# Antibody recognition of a bacterial MbtH-like protein

A surface that mixes charged side chains, exposed backbone and hydrophobic patches poses a chemical problem: a binder must cover the nonpolar groups while compensating the polar ones for the water they lose. The site examined here, on a bacterial MbtH-like protein, posed that problem to an antibody Fv. All structures and effects on binding were computational judgments drawn from predicted interfaces, and none was measured.

Target sequence: MPSEEKPETIYRVVRNHEEQYSIWFTDRELPPGWDEAGRSGTKDECLAYIEEVWTDMRPLSLRKRMDEAS

Starting design: VH: QVQLVESGGGVVRPGRSLRLSCAASGFTLKNKRMNWVRQAPGKGLEWVAYIEHDGGIKYYRDSVKGRFTISRDDSKNTLYLQMNSLRTEDTAVYYCARLTFKVPGPFHITVVFDVWGLGTTVTVSS VL: DIVMTQSPLSLSVTPGEPASISCRSSQSVVDNNGNNLLDWYLQKPGHSPQLLIYLGSYRDSGVPDRFSGSGSGTEYTLKISRVEAEDVGVYYCMQVKQIPFTFGQGTKLEIK

Predicted starting complex, target first:
Amino acid sequence: MPSEEKPETIYRVVRNHEEQYSIWFTDRELPPGWDEAGRSGTKDECLAYIEEVWTDMRPLSLRKRMDEAS
Amino acid sequence: QVQLVESGGGVVRPGRSLRLSCAASGFTLKNKRMNWVRQAPGKGLEWVAYIEHDGGIKYYRDSVKGRFTISRDDSKNTLYLQMNSLRTEDTAVYYCARLTFKVPGPFHITVVFDVWGLGTTVTVSS
Amino acid sequence: DIVMTQSPLSLSVTPGEPASISCRSSQSVVDNNGNNLLDWYLQKPGHSPQLLIYLGSYRDSGVPDRFSGSGSGTEYTLKISRVEAEDVGVYYCMQVKQIPFTFGQGTKLEIK
């Protein structure tokens, strides 16, 4: 019996220029505007990394405007 | 078992202060985004406050800004809500709630309130 | 603020029959990737709220498949294909597109 495919599906954590995060396929080109965030793993491993590094959910451009106005 | 337990509710007169605590067990608050959500008697849910995982960024609903302060002590695994200048309209059950990411697939990402506390009752009456 | 409006506010259903709850937002709750940033929660009598649906249509783990969510943009629907006694409570939609996070007024579901 072949093993279940799902236990070993590996994704890349990706980040856009607004410092927002997601996951992407390892074997497909990144969509325009997204770069690797330097971590790969199972969905759960990618999520744990995102939880650690996505410190402010607001888009970067909004954050800059709000911080300058303070 | 993952659990949130609020405490510190009570009956107070307008203008007084209360401090709510929310003790987390079964997970660490570190790297988690935490919220307070309240529910006035017989009414719906109302988001109150948010704190980022590192405690540096906080947001409040307009009606509590300047009066309420959300804070966290990750070494004690506890979330707080300091409520000053309480008003009768602040009367509610207060829930703490954990905000976490859901990622069902590539580019499908959101946040949800996945764990809620049992609630603590705050009554502000003259 | 994004205002979330639910209808109906109350609904009484015979066990085994379907139920449908509508949620409208005052502005789009869709992100730049096309994700519907809308949750559904159930608060059973005497309990804290619990997550049912996220991203408009994804069931949380352990939620029965008789619950389904649909919609896009500003209009969303929660359906229960066959209502059971355990489904009683108040249903809330909530947008997570922007702070402040905002809930609908709630829909109370009762068994006839």

Numbering is sequential along each chain. Binder residues are marked VH or VL, and unmarked residues belong to the target. Each variant was made from, and compared with, the best design so far, termed the baseline.

## Around the target's Trp54

The first variant combined VH D54T + VH I109H + VL F101Y. VH Ile109 had rested against Ile50 and Trp54, VL Phe101 had grazed Met57, and VH Asp54 had lacked a steady partner. Adding these mutations was predicted to make binding much weaker. No reliable pose emerged. A polar histidine may have suited the hydrophobic patch poorly, but its effect was not isolated.

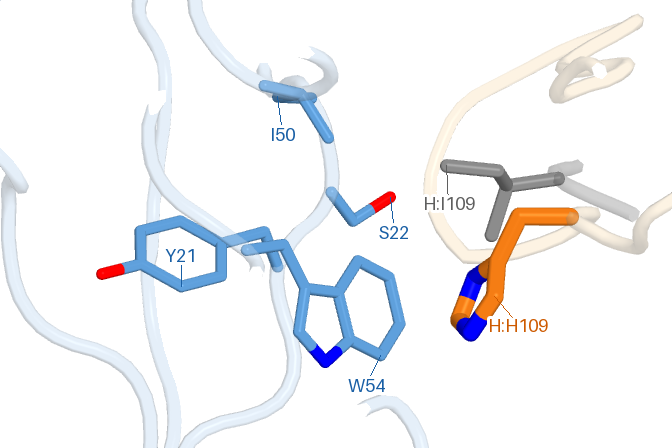
VH I109H is shown with the old side chain in gray, the new in orange, and target Tyr21, Ser22, Ile50 and Trp54 in blue. Only one of the repeated predictions is pictured each time, with dashes for its possible hydrogen bonds; the discussion ignores those that don't recur across predictions.

VH R33L + Y50F + E52H replaced an arginine hydrogen-bonded to the backbone of Glu51 and Trp54, a tyrosine touching Met57, and a glutamate lying against Thr55 near the like-charged Asp56. The predicted effect on affinity was detrimental. The complex could not be modelled with confidence, leaving the cause open.

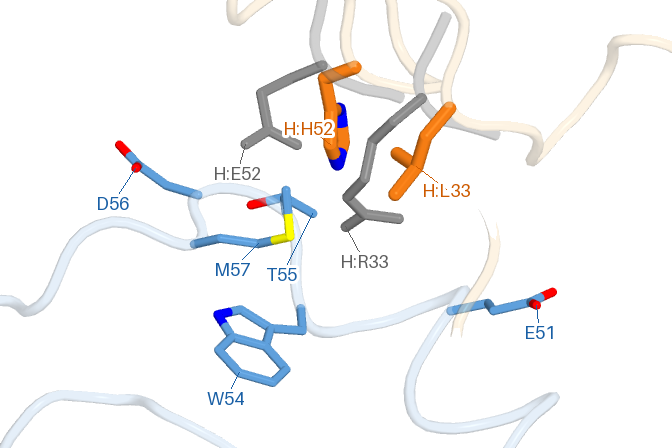
VH E52H + R33L is shown with target Glu51, Trp54, Thr55, Asp56 and Met57.

VH R33L alone removed the same backbone-binding arginine from CDR-H1. In this variant, the computed association was far weaker than in the baseline, which remained the starting design. The pose was again uncertain, but a leucine side chain cannot donate hydrogen bonds, so their loss was a plausible cause. Why the preceding combination suffered less was unclear.

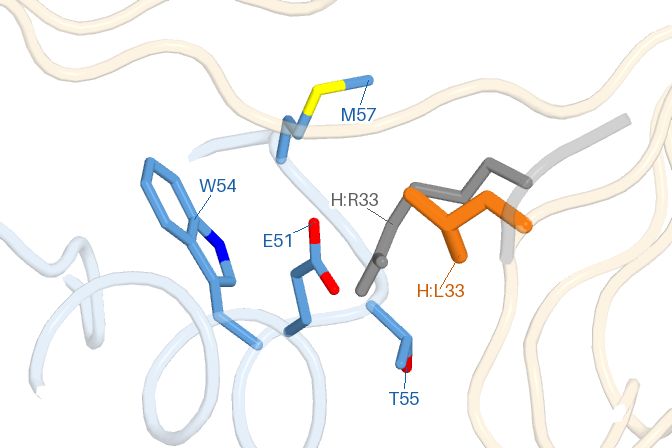
VH R33L is shown with target Glu51, Trp54, Thr55 and Met57.

## The hydrophobic face of CDR-H3

VH F107L altered a residue whose ring lay against Ser22, Trp24, Pro31 and Trp34, and whose backbone hydrogen-bonded to Ser22 and Ile23. The binder bearing it was predicted to hold the target far better than the baseline did, and the mutation was carried forward. Leucine kept both hydrogen bonds and the packing with Trp24, Pro31 and Trp34. Elsewhere, VH Val103 reached Leu47, while VL Asn32 and VL Asn33 gained hydrogen bonds to Gln20 and Asn16, respectively. The smaller hydrophobe probably let both chains settle more closely.

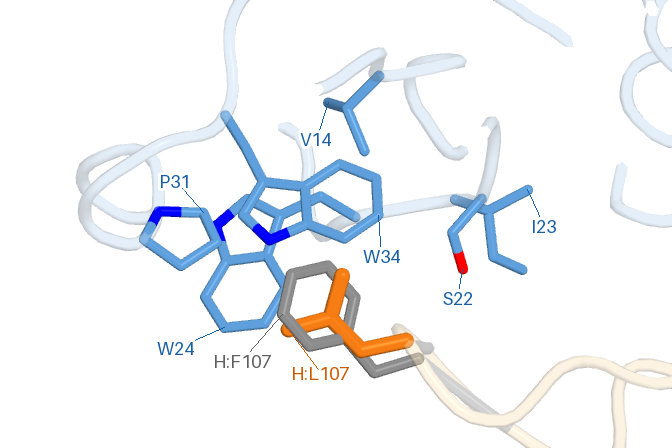
VH F107L is shown with target Val14, Ser22, Ile23, Trp24, Pro31 and Trp34.

VH F101K put a charge in place of a ring nestled among Ile50, Glu51, Trp54 and Met57. This was expected to weaken binding greatly. Lysine retained much of the packing, formed a salt bridge with Glu51 and bonded to the Trp54 backbone, but VH Arg33 lost its hydrogen bonds to those same residues. The new cation appeared to compete with the arginine while filling the patch less well than a ring.

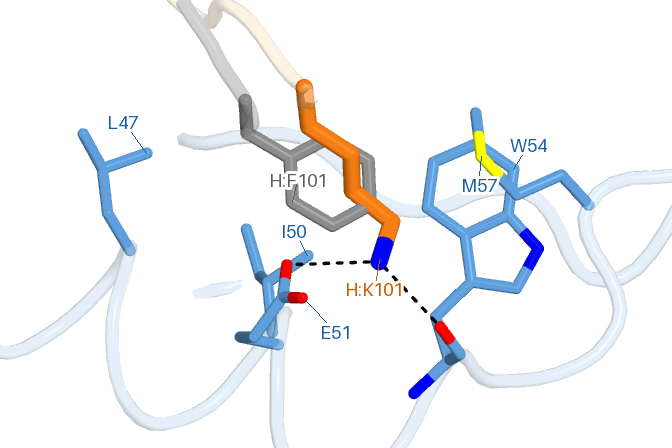
VH F101K is shown with target Leu47, Ile50, Glu51, Trp54 and Met57.

VH P106K + VL N33Q + VL F101V changed a proline seated on Tyr11, Trp24 and Phe25, an asparagine bonded to Asn16 and Gln20 beside Trp34, and a phenylalanine without steady contacts. The modelled effect on affinity was strongly detrimental. Lysine abandoned the aromatic cluster, glutamine lost Asn16, and VH Leu107 lost its backbone pairing with Ile23. Proline's rigidity may have supported the loop, although no mutation could be blamed individually.

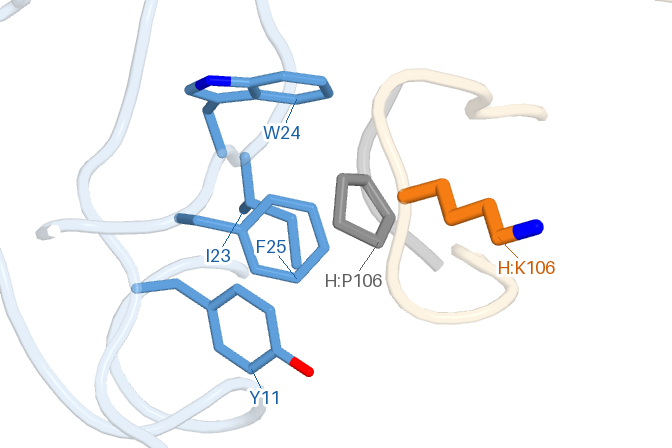
VH P106K is shown with target Tyr11, Ile23, Trp24 and Phe25.

## CDR-H2 and its neighbouring loops

VH Y59Q replaced a tyrosine that leaned on Arg58 and hydrogen-bonded to it. In this variant, predicted binding was about as strong as in the baseline, which was retained. Glutamine only brushed Arg58, suggesting that the contact contributed little.

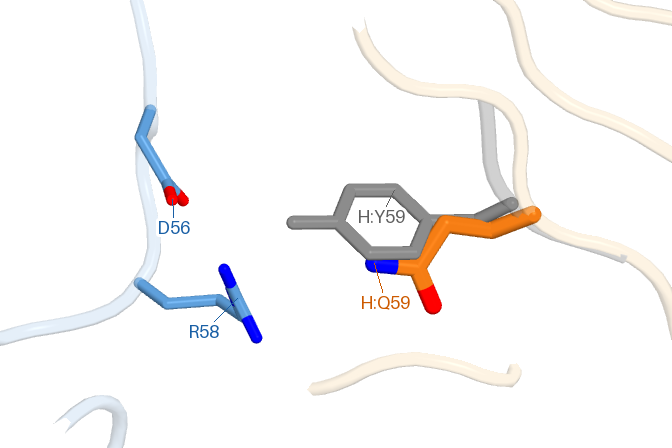
VH Y59Q is shown with target Asp56 and Arg58.

VH V103W enlarged a CDR-H3 residue touching Ile23, Lys43 and Leu47. The resulting binder was expected to adhere about as well as the baseline and was not adopted. Tryptophan reached Tyr11 and bonded to the Ile23 backbone, but the loop lost backbone hydrogen bonds to Lys43 and Ser22. Gains and losses apparently cancelled.

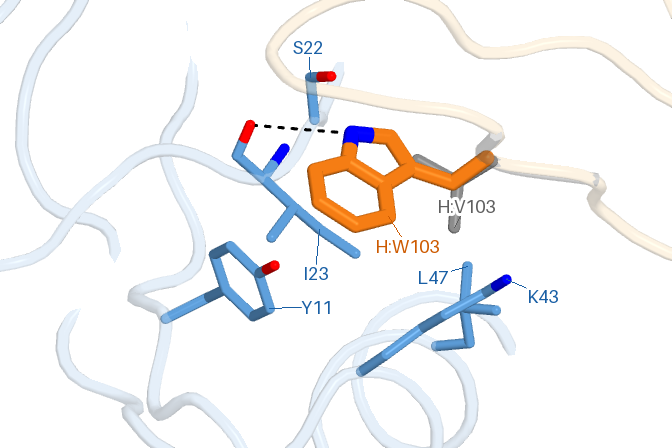
VH V103W is shown with target Tyr11, Ser22, Ile23, Lys43 and Leu47.

VH H53A + L99F + F101G replaced a histidine against Thr55, a leucine skimming Met57, and the ring among Ile50, Glu51, Trp54 and Met57. Together these mutations were predicted to make binding weaker. The new alanine and phenylalanine found no steady partners, glycine offered only a backbone hydrogen bond to Glu51, and VL lost bonds to Asn16 and Gln20. Removal of the ring was a likely, though unisolated, contributor.

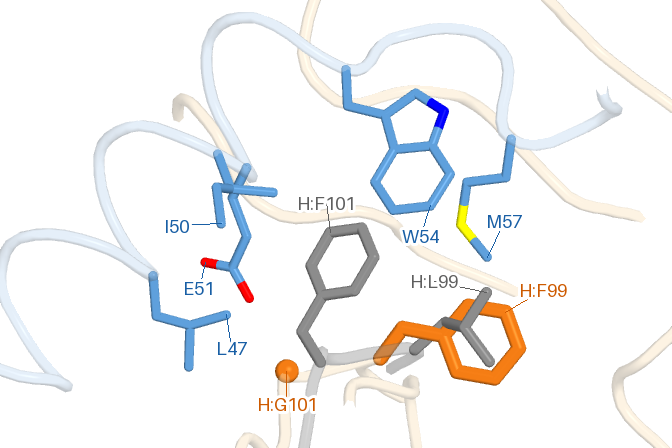
VH F101G + L99F is shown with target Leu47, Ile50, Glu51, Trp54 and Met57.

## Along the target helix

VH K32T removed a CDR-H1 lysine in marginal contact with Glu51. The computed effect on affinity was unfavorable. Threonine made no lasting contact, so the positive charge had probably helped by attracting this acidic stretch, even without close pairing.

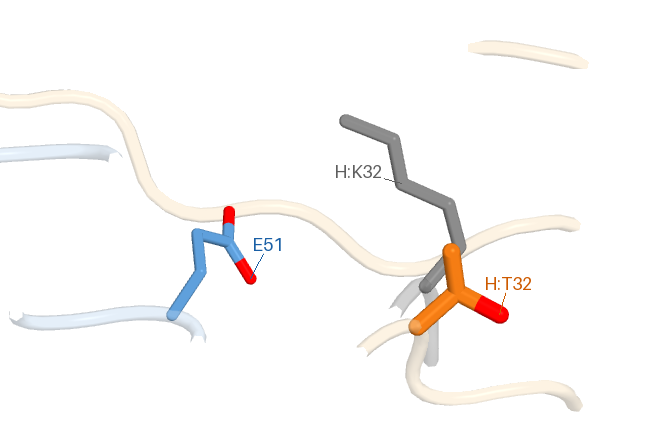
VH K32T is shown with target Glu51.

VH H53S shortened the CDR-H2 residue resting on Thr55. In this variant, the modelled association was stronger than in the baseline, and serine was kept. It only lightly touched Glu51 and Thr55, so the contacts did not explain the gain.

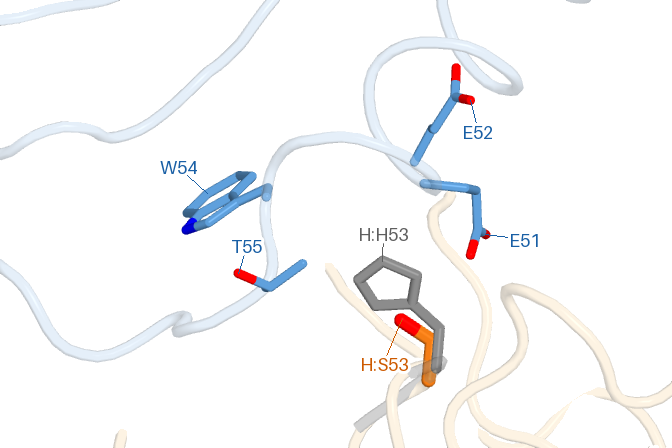
VH H53S is shown with target Glu51, Glu52, Trp54 and Thr55.

VH V103A + G105Y + H108L changed a valine against Ile23 and Leu47, a glycine grazing Ile23 and Lys43, and a histidine grazing Ser22. The binder bearing these CDR-H3 mutations was predicted to grip the target better and became the baseline. Alanine preserved the valine's contacts, tyrosine settled against Phe25, and leucine stayed peripheral. The added aromatic packing may have outweighed the contacts lost between VH Tyr50 and Met57 and between VH Pro104 and Lys43, but credit belonged to the combination.

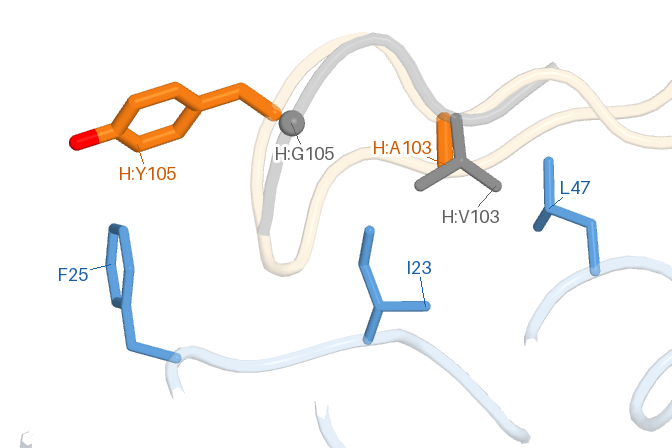
VH V103A + G105Y is shown with target Ile23, Phe25 and Leu47.

VH N31H replaced an asparagine lying against the target's Glu52. The mutation was expected to leave binding essentially unchanged and was set aside. Histidine merely skimmed Glu51, consistent with a tolerant edge position.

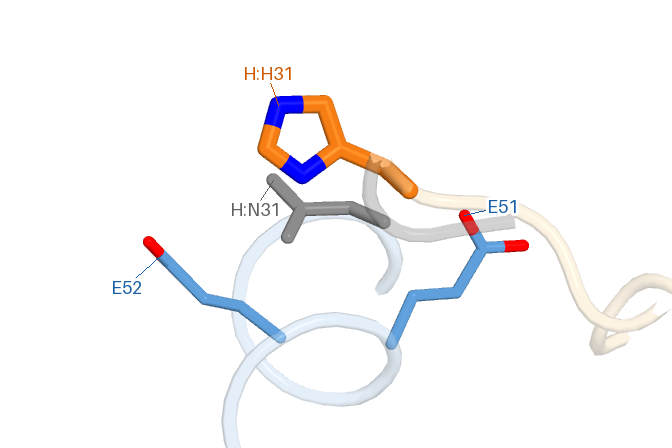
VH N31H is shown with target Glu51 and Glu52.

VH T100L removed a hydroxyl that hydrogen-bonded to Glu51. No appreciable effect on affinity was expected, and the baseline stood. Leucine packed against Glu51, whose salt bridge passed from VH Lys32 to VH Arg33, and which gained a hydrogen bond from the VH Phe101 backbone. Neighbouring donors thus seemed to compensate.

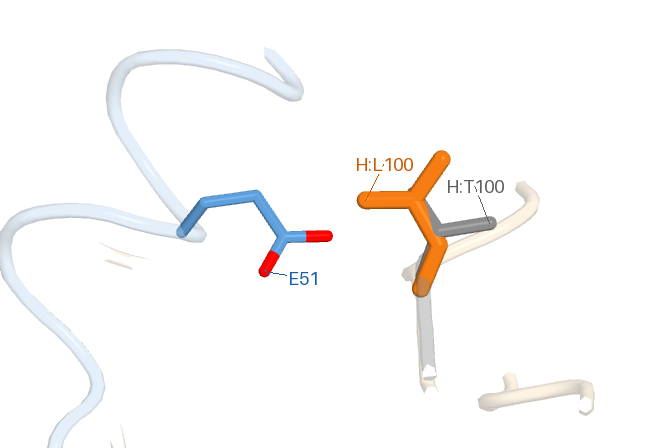
VH T100L is shown with target Glu51.

VH A103Y introduced a ring where alanine had touched Ile23 and Leu47 and bonded through its backbone to Lys43. In this variant, predicted binding was far weaker than in the baseline. Tyrosine kept those contacts, but VH Phe101 lost Met57, and VL lost hydrogen bonds to Asn16 and Gln20. Size alone was an insufficient explanation, since tryptophan had been tolerated earlier. The loop, now carrying VH Tyr105, may have had less freedom to accommodate a ring.

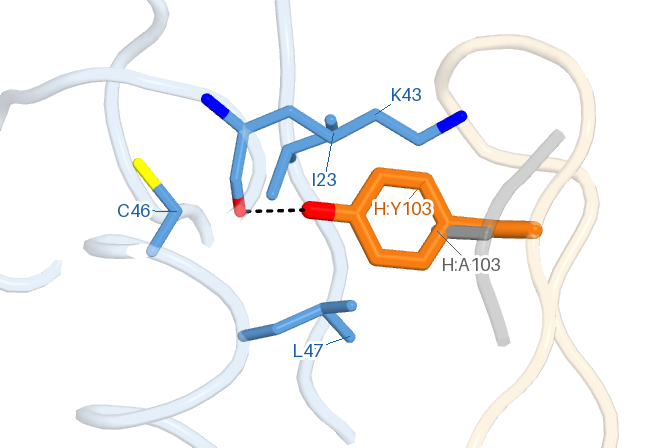
VH A103Y is shown with target Ile23, Lys43, Cys46 and Leu47.

## The interface as a whole

The best design carried VH H53S + V103A + G105Y + F107L + H108L. Its interface was modelled with confidence, and it was predicted to bind far better than the start.

Final design: VH: QVQLVESGGGVVRPGRSLRLSCAASGFTLKNKRMNWVRQAPGKGLEWVAYIESDGGIKYYRDSVKGRFTISRDDSKNTLYLQMNSLRTEDTAVYYCARLTFKAPYPLLITVVFDVWGLGTTVTVSS VL: DIVMTQSPLSLSVTPGEPASISCRSSQSVVDNNGNNLLDWYLQKPGHSPQLLIYLGSYRDSGVPDRFSGSGSGTEYTLKISRVEAEDVGVYYCMQVKQIPFTFGQGTKLEIK

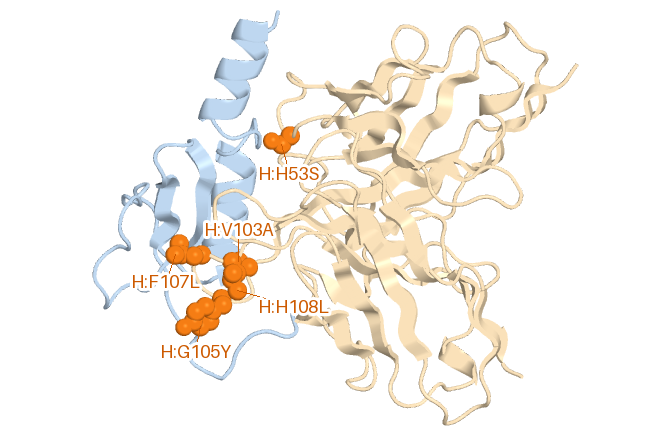
The final complex is shown with the target in pale blue, the binder in pale orange, and side chains that differ from the start as orange spheres.

The predictions favored a hydrophobic CDR-H3 fitted closely to the target: phenylalanine at VH 101 against Ile50, Trp54 and Met57, proline at VH 106 on the aromatic cluster, and leucine rather than phenylalanine at VH 107, its backbone paired with Ile23. Alanine, tyrosine and leucine at VH 103, 105 and 108 were favored as a set.

Around this core, they favored arginine at VH 33 to bond with the target backbone, lysine at VH 32 near Glu51, and serine over histidine at VH 53. Hydrogen bonds from VL Asn32 and VL Asn33 to Gln20 and Asn16 accompanied the better designs, while VH 31, 59 and 100 each tolerated the mutation tried. The predictions argued against stripping positive residues from CDR-H1, placing lysine at VH 101, or putting tyrosine at VH 103 in the remodelled loop, where added local contact came with losses elsewhere in the interface.